Engineer: The target is an N-acetyltransferase, with this sequence: MLIQIETPDDIDAIHDLTSIAFEPMAYSDGTEAAIIGRLRASGDLTVSLVAEEDGEILGHVAFSPVMIDGVHAGWFGLGPMSVKPDRQRQGIGKALIARGLELLEKMGASGCALIGNPDVYRGAGFSSDGRLSYHDLDTRLVQHIVLHGPAPSGTLRFAPAFEN

The starting minibinder is: MALTPEQKALKKELKAFKKLFDAAKEKAKEAGEDLTDDEIFDKLADAIDAPYGENSTPKYMEAKQKERKKFRKAFKKYQ

Predicted complex (target, then binder):
Amino acid sequence: MLIQIETPDDIDAIHDLTSIAFEPMAYSDGTEAAIIGRLRASGDLTVSLVAEEDGEILGHVAFSPVMIDGVHAGWFGLGPMSVKPDRQRQGIGKALIARGLELLEKMGASGCALIGNPDVYRGAGFSSDGRLSYHDLDTRLVQHIVLHGPAPSGTLRFAPAFEN
Amino acid sequence: MALTPEQKALKKELKAFKKLFDAAKEKAKEAGEDLTDDEIFDKLADAIDAPYGENSTPKYMEAKQKERKKFRKAFKKYQ
Repeated sequence: MLIQIETPDDIDAIHDLTSIAFEPMAYSDGTEAAIIGRLRASGDLTVSLVAEEDGEILGHVAFSPVMIDGVHAGWFGLGPMSVKPDRQRQGIGKALIARGLELLEKMGASGCALIGNPDVYRGAGFSSDGRLSYHDLDTRLVQHIVLHGPAPSGTLRFAPAFEN
Repeated sequence: MALTPEQKALKKELKAFKKLFDAAKEKAKEAGEDLTDDEIFDKLADAIDAPYGENSTPKYMEAKQKERKKFRKAFKKYQ
């Protein structure tokens, strides 16, 4: 299995993977793949990684800039992330996250935030201290990892691509 | 009155969840952990959802939280 930065040839496969990965999920509205395309078009797709095996894309993760209390301070958001339904719980998501965090750190990022299940993301080093918020979501779900500098505090806002 | 298919499904889900909840609460008590009912509920719900957790967006998680809030209310009433 190889983890690589996306190429133009991967764009359709990333879209299709994302659509398939969310299709069986009860609360998906089918818009998740379009977020990635909008991030790419707006220049907000800072890191986009594919997991590939035998010519097949098995997983994808996107990283984009985020604002905390309306200020960009080197923070990035993780999402969307997708792994093929029949390949889940095999470490693919964790490997994608680890490579993405490595690239963000090399770029000098302050940290990464996400909205997700704590049981899934805790093993990748994410946690919540209740100081980051997103809308009225339970702050346990608003998780972060610090790469450099102080722990963050305030209201998280993802790139415009997430708001449609 | 007879339960609708939807009400029957919810009752089965609540019964199954209560069995796991009561076991987790007893285990926490034996370990000397001071967990609230809401904390036990959240830990169980996170564990049940974790197999599919590698597919996530902020919007999806907001929708999931709304459904979890409904289930939590039903569970408190069921107990």

Every structure and binding effect discussed here is inferred by computation, not observed.

The first step is Q65R, in the binder's third helix. How does it fare?

Analyst: It ranks worse. Q65 rests against the target's L137 and hydrogen-bonds to the D138 backbone. Arginine trades that bond for a salt bridge with neighboring D136, while binder D46 loses its backbone hydrogen bond to target N117. The new charge pair apparently does not cover the losses, so the starting design remains the template, the best so far.

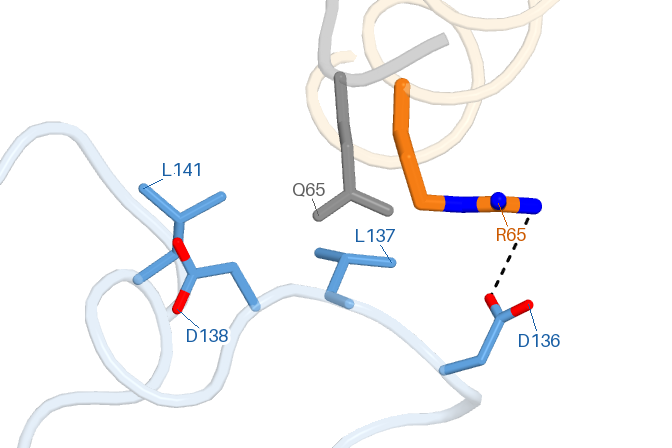
Q65R near target D136, L137 and D138, with the old side chain gray, the new one orange and target residues blue. Dashes in these pictures mark polar contacts in a single prediction; the description keeps to bonds found in a majority of the models.

Engineer: What about N55Q, in the loop before that helix, together with E62H in the helix itself?

Analyst: The ranking is essentially unchanged, and the template stays. Glutamine keeps the hydrogen bonds to target A21 and Q88 but drops the one to V83. Histidine replaces an acid lying near the target's acidic D136 and hydrogen-bonds to it, giving up contacts with Y134, H135 and L137. Gains and losses may cancel.

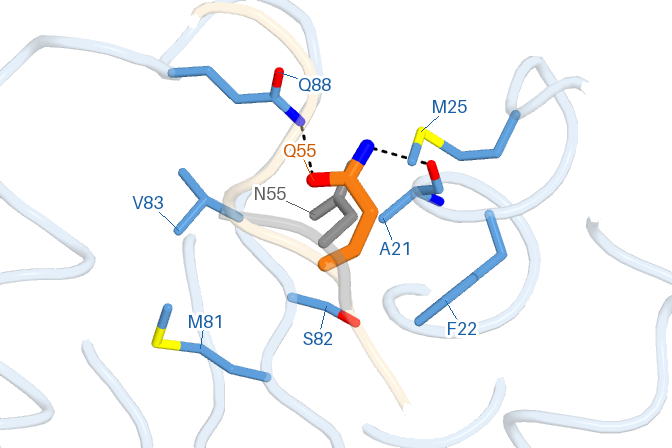
N55Q among target A21, F22, M25, V83 and Q88.

Engineer: And Y60R, in the third helix?

Analyst: Predicted binding is weaker. The tyrosine lies against target F22, M25, Y27 and S28. Arginine loses S28, and the binder's loop loses hydrogen bonds to target Q88 and M81. A flexible, charged chain is probably a poor substitute for tyrosine on this largely hydrophobic patch.

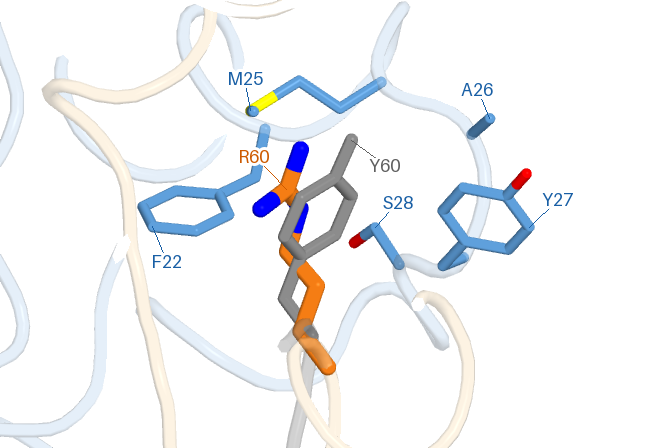
Y60R beside target F22, M25, Y27 and S28.

Engineer: Suppose Y60F is paired with E67K, farther along that helix.

Analyst: That pair ranks far worse, with no reliable bound arrangement to inspect. Both original residues touch target Y27. One substitution removes a hydroxyl and the other reverses a charge, and their effects cannot be separated.

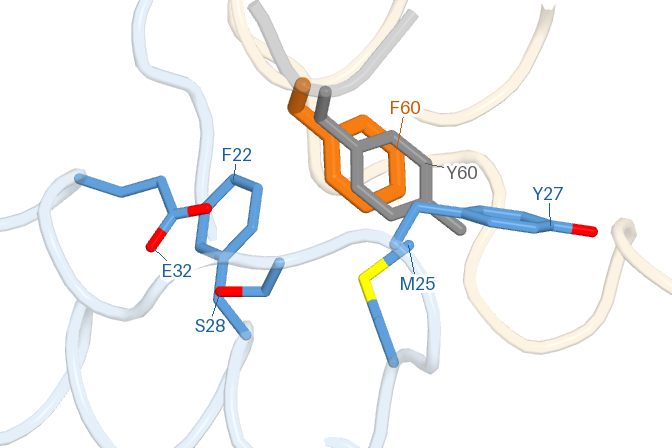
Y60F with target F22, M25, Y27 and S28.

Engineer: What does P58V do at the start of the third helix?

Analyst: It makes no appreciable difference to the ranking, so proline stays. Valine meets the same target residues: I115, Y134, F158 and F162. This hydrophobic pocket seems to accept either compact, nonpolar side chain.

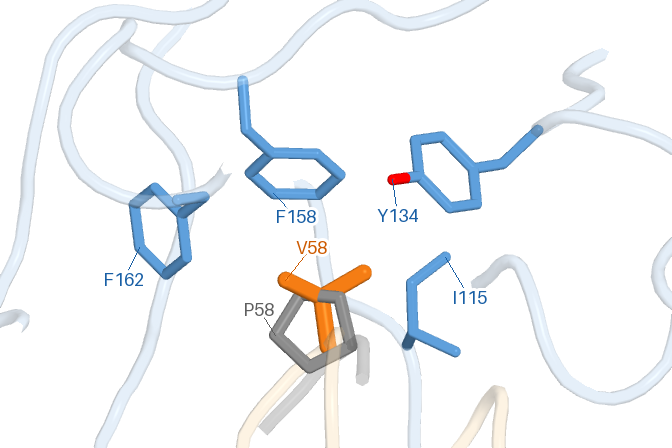
P58V amid target I115, Y134, F158 and F162.

Engineer: Next come Y52K, at the end of the second helix, and S56Y, in the loop.

Analyst: Together they are predicted to strengthen binding, and both enter the template. Position 52 only grazes the target with either residue. At 56, tyrosine gives up serine's hydrogen bond to the target's I115 backbone, keeps the backbone pairing with M81, and settles against L78, I115 and Y121. Filling that hydrophobic space is a plausible explanation, though neither substitution appears alone.

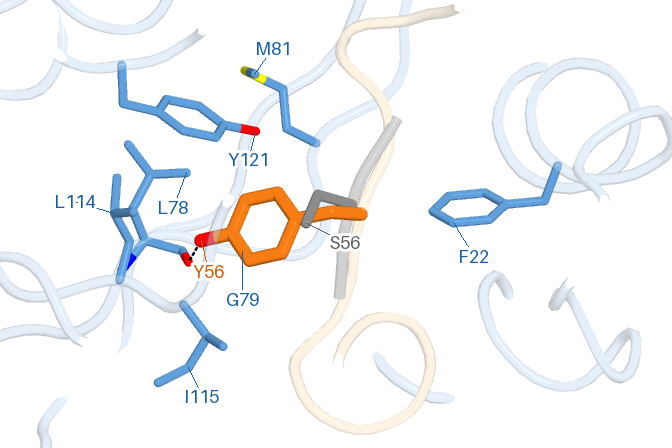
S56Y near target L78, M81, I115 and Y121.

Engineer: How about G53E, in the same loop?

Analyst: This variant is predicted to bind more tightly and becomes the template. Glycine merely brushes target Q88 and V120, whereas glutamate hydrogen-bonds to N117. The gain may come from giving this position a side chain long enough to reach a polar partner.

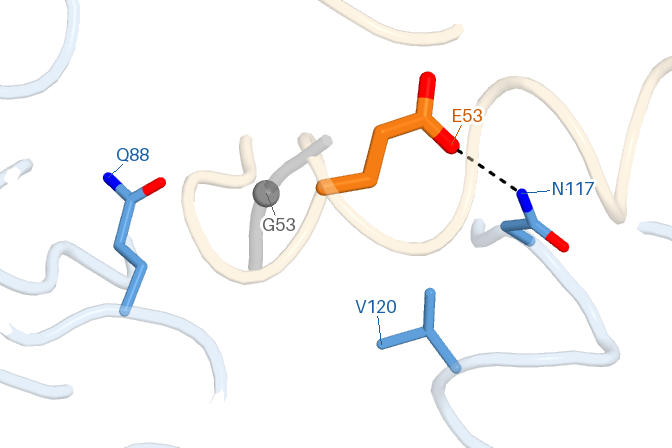
G53E with target Q88, N117 and V120.

Engineer: What happens with E53N, P58M and K64E, the latter in the third helix?

Analyst: The combination is expected to hurt. The shorter asparagine loses the hydrogen bond to target N117. Methionine extends the contact at 58 from target F158 and F162 to I115 and Y134, and position 64 still meets Y27 despite its reversed charge. The lost bond may matter, but any of the three could contribute.

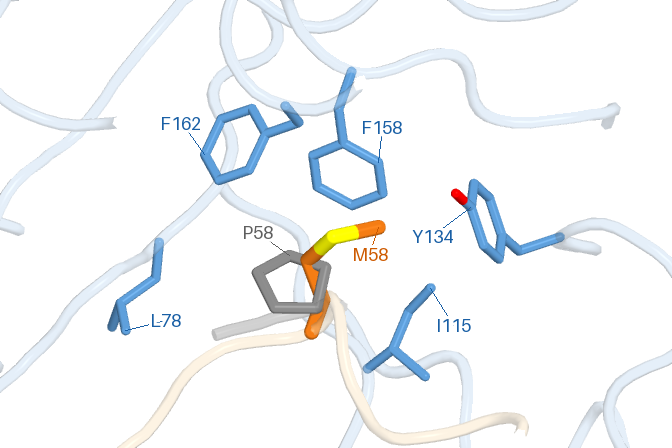
P58M among target I115, Y134, F158 and F162.

Engineer: And P58L with M61F, about a helical turn apart?

Analyst: Predicted binding weakens. Leucine gains target I115 and Y134 but loses F162. Phenylalanine keeps methionine's contacts with I115 and G116 and adds N117. Meanwhile, binder Y56, T57 and Y60 lose contact with target L114, P80 and S28, respectively. The added bulk may disturb how the neighbors sit.

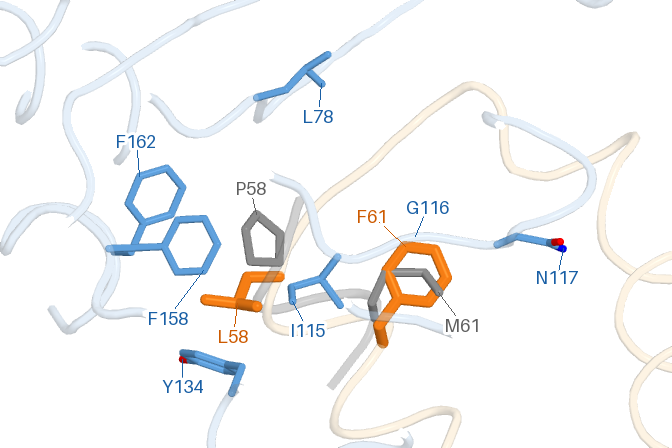
P58L and M61F near target I115, G116, N117, Y134 and F158.

Engineer: Consider D46V, in the second helix, with Y60E.

Analyst: The design ranks far worse, and its placement on the target is uncertain. Valine cannot make D46's salt bridge with target R140. Glutamate would put a charge against the F22, M25 and Y27 patch, where tyrosine sat. Either could be costly.

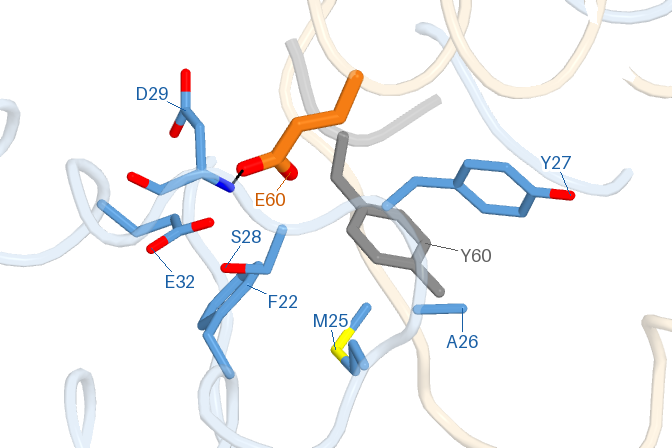
Y60E with target F22, M25, Y27 and D29.

Engineer: What if D46F comes with D49H, also in the second helix?

Analyst: This is expected to hurt greatly, and no dependable complex emerges. D49 has only slight contact with target N117, while D46 lies against it and pairs with R140. Losing that salt bridge is a suspect shared with the previous step, although position 46 never changes alone.

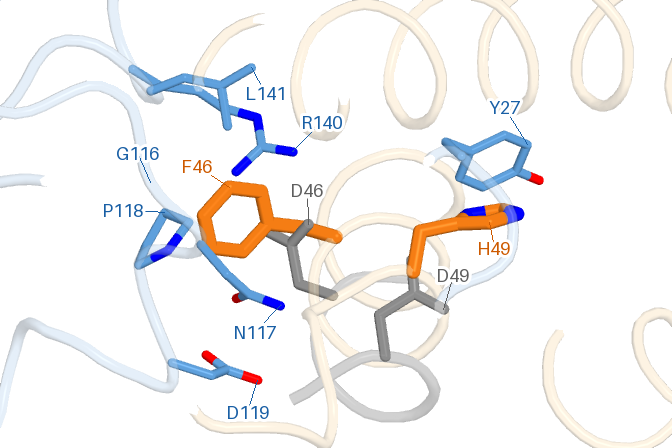
D46F and D49H, with the variant laid onto the earlier design's pose, near target N117, D119 and R140.

Engineer: How does K64W fare?

Analyst: It is predicted to bind more weakly. Tryptophan keeps lysine's contact with target Y27 and reaches L141 too. However, binder D42, in the second helix, loses its salt bridge with target R140, and D46 loses its backbone hydrogen bond to N117. The large ring may shift the binder at their expense.

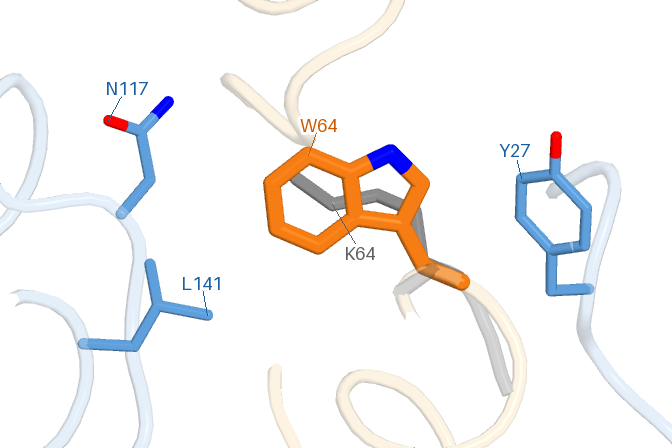
K64W with target Y27, N117 and L141.

Engineer: And K64G?

Analyst: Predicted binding is much weaker. Glycine all but loses target Y27, and the hydrogen bonds from binder A47 to target D119 and from E53 to N117 disappear. Glycine also tends to destabilize helices. Lysine may suit this site by combining a slender surface for Y27 with good helix formation.

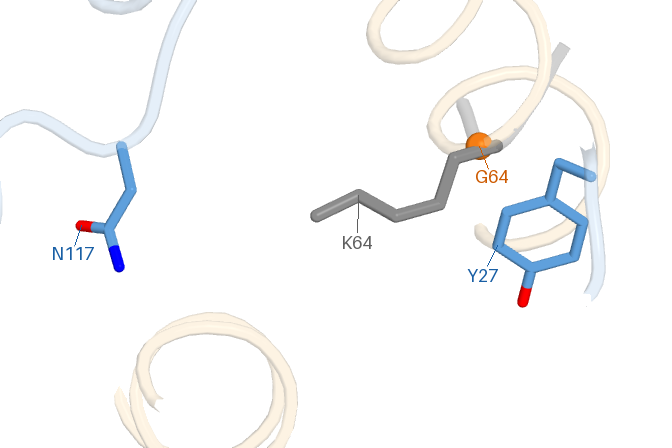
K64G near target Y27 and N117.

Engineer: What do K52Q, Y60F and E62A do together?

Analyst: They rank worse than the template. Position 52 still only skims target M25. Phenylalanine holds M25 and Y27 but loses F22 and S28. Alanine gives up the hydrogen bond to H135 and most contact with L137. Reduced contact at 60 and 62 could explain the decline, without singling out either.

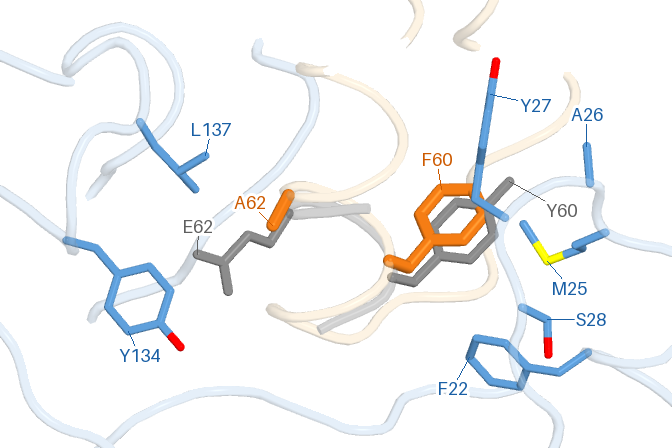
Y60F and E62A with target F22, M25, Y27, S28 and L137.

Engineer: What about E62L by itself?

Analyst: It is predicted to weaken binding. Leucine lies against target Y134, H135 and L137 but cannot make glutamate's hydrogen bond to H135. Its extra nonpolar contact seemingly falls short of replacing that bond.

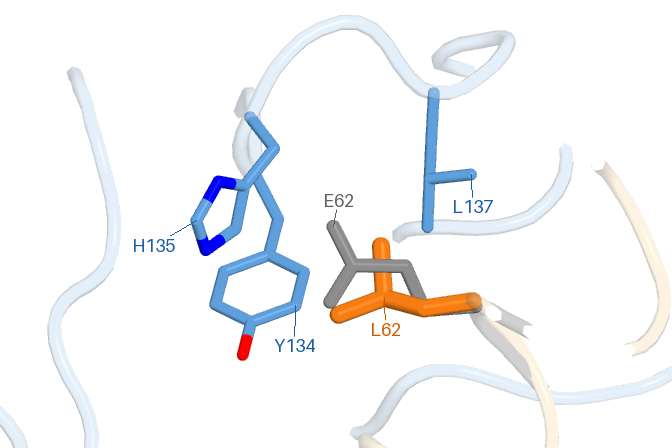
E62L beside target Y134, H135 and L137.

Engineer: Now take P51E in the second helix, E54R in the loop, and E62F.

Analyst: Predicted binding is stronger, and all three join the template. Where proline simply touched target R89, glutamate forms a salt bridge. Arginine at 54 gives up hydrogen bonds to the R89 and G93 backbones and lies along Q88, R89 and V120, despite sharing R89's charge. Phenylalanine loses the H135 hydrogen bond but spreads across Y134, H135, D136 and L137. Binder E53 also moves from target N117 to M25, so its hydrogen bond seems dispensable here. The salt bridge and the broad ring are both plausible contributors, but neither is isolated.

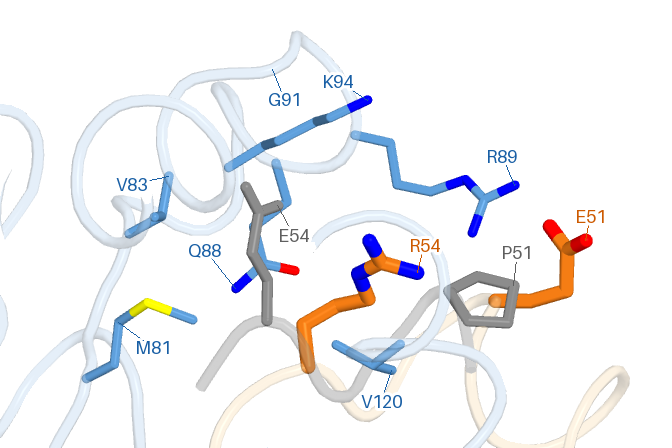
E54R and P51E near target V83, Q88, R89 and V120.

Engineer: And K59T, M61D and F62V, all in the third helix?

Analyst: That variant ranks far worse. Threonine touches target F162 but forfeits lysine's salt bridge with D29. Aspartate brings a charge next to hydrophobic I115 and loses methionine's contacts with G116 and L141. Valine retains only Y134 from the ring's footprint. Each loss could play a part.

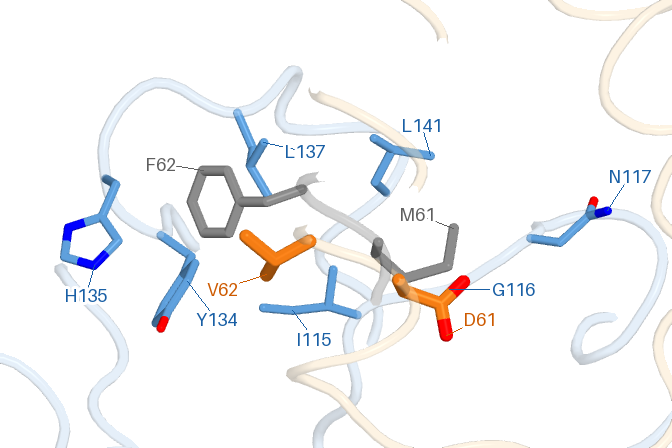
M61D and F62V with target I115, G116, Y134, L137 and L141.

Engineer: Which design is best overall?

Analyst: The template carrying P51E, Y52K, G53E, E54R, S56Y and E62F. It ranks far better than the start, and its interface is predicted with confidence. Its sequence is: MALTPEQKALKKELKAFKKLFDAAKEKAKEAGEDLTDDEIFDKLADAIDAEKERNYTPKYMFAKQKERKKFRKAFKKYQ

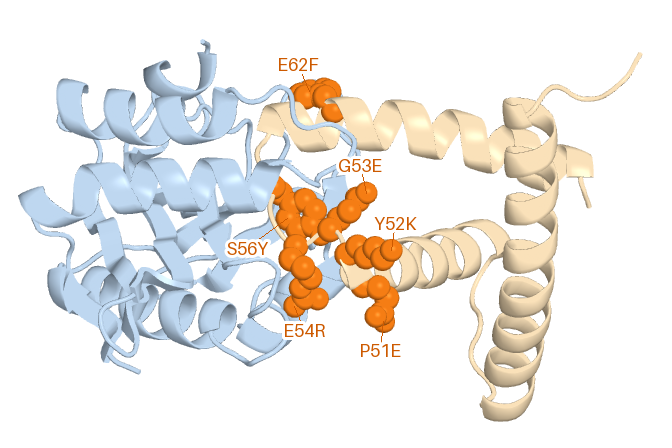
The whole final complex, with the target pale blue, the binder pale orange and side chains that differ from the start as orange spheres.

Engineer: What does this target want from a binder?

Analyst: The predictions favor a hydrophobic and aromatic center with charge pairs around it. In the best design, binder Y56 meets target M25, G116, N117, V120 and Y121, while N55 and T57 lie against F22. Position 58 suits compact proline or valine in the pocket lined by I115, Y134, F158 and F162. Tyrosine is favored at 60, against target M25, Y27 and S28, where its modelled contacts include a hydrogen bond to the A26 backbone. Flexible, nonpolar M61 covers target I115 and L141. Phenylalanine at 62 spans target Y134 to L137, though its support comes only from a combination, and leucine alone ranks below glutamate.

Around that center, the predictions favor binder acids at 42 and 46 facing target R140, an acid at 51 facing R89, and lysine at 59 facing D29. They also favor glutamate over glycine at 53, lysine at 64 against target Y27, and glutamine at 65 bonding to the D138 backbone.

They disfavor arginine at 60 or 65, and glycine or tryptophan at 64. Less certainly, because the substitutions come in groups, they argue against losing the acid at 46, enlarging 58 and 61, or placing an acid at 60 or 61. An added contact is not expected to help if it costs the binder better ones elsewhere.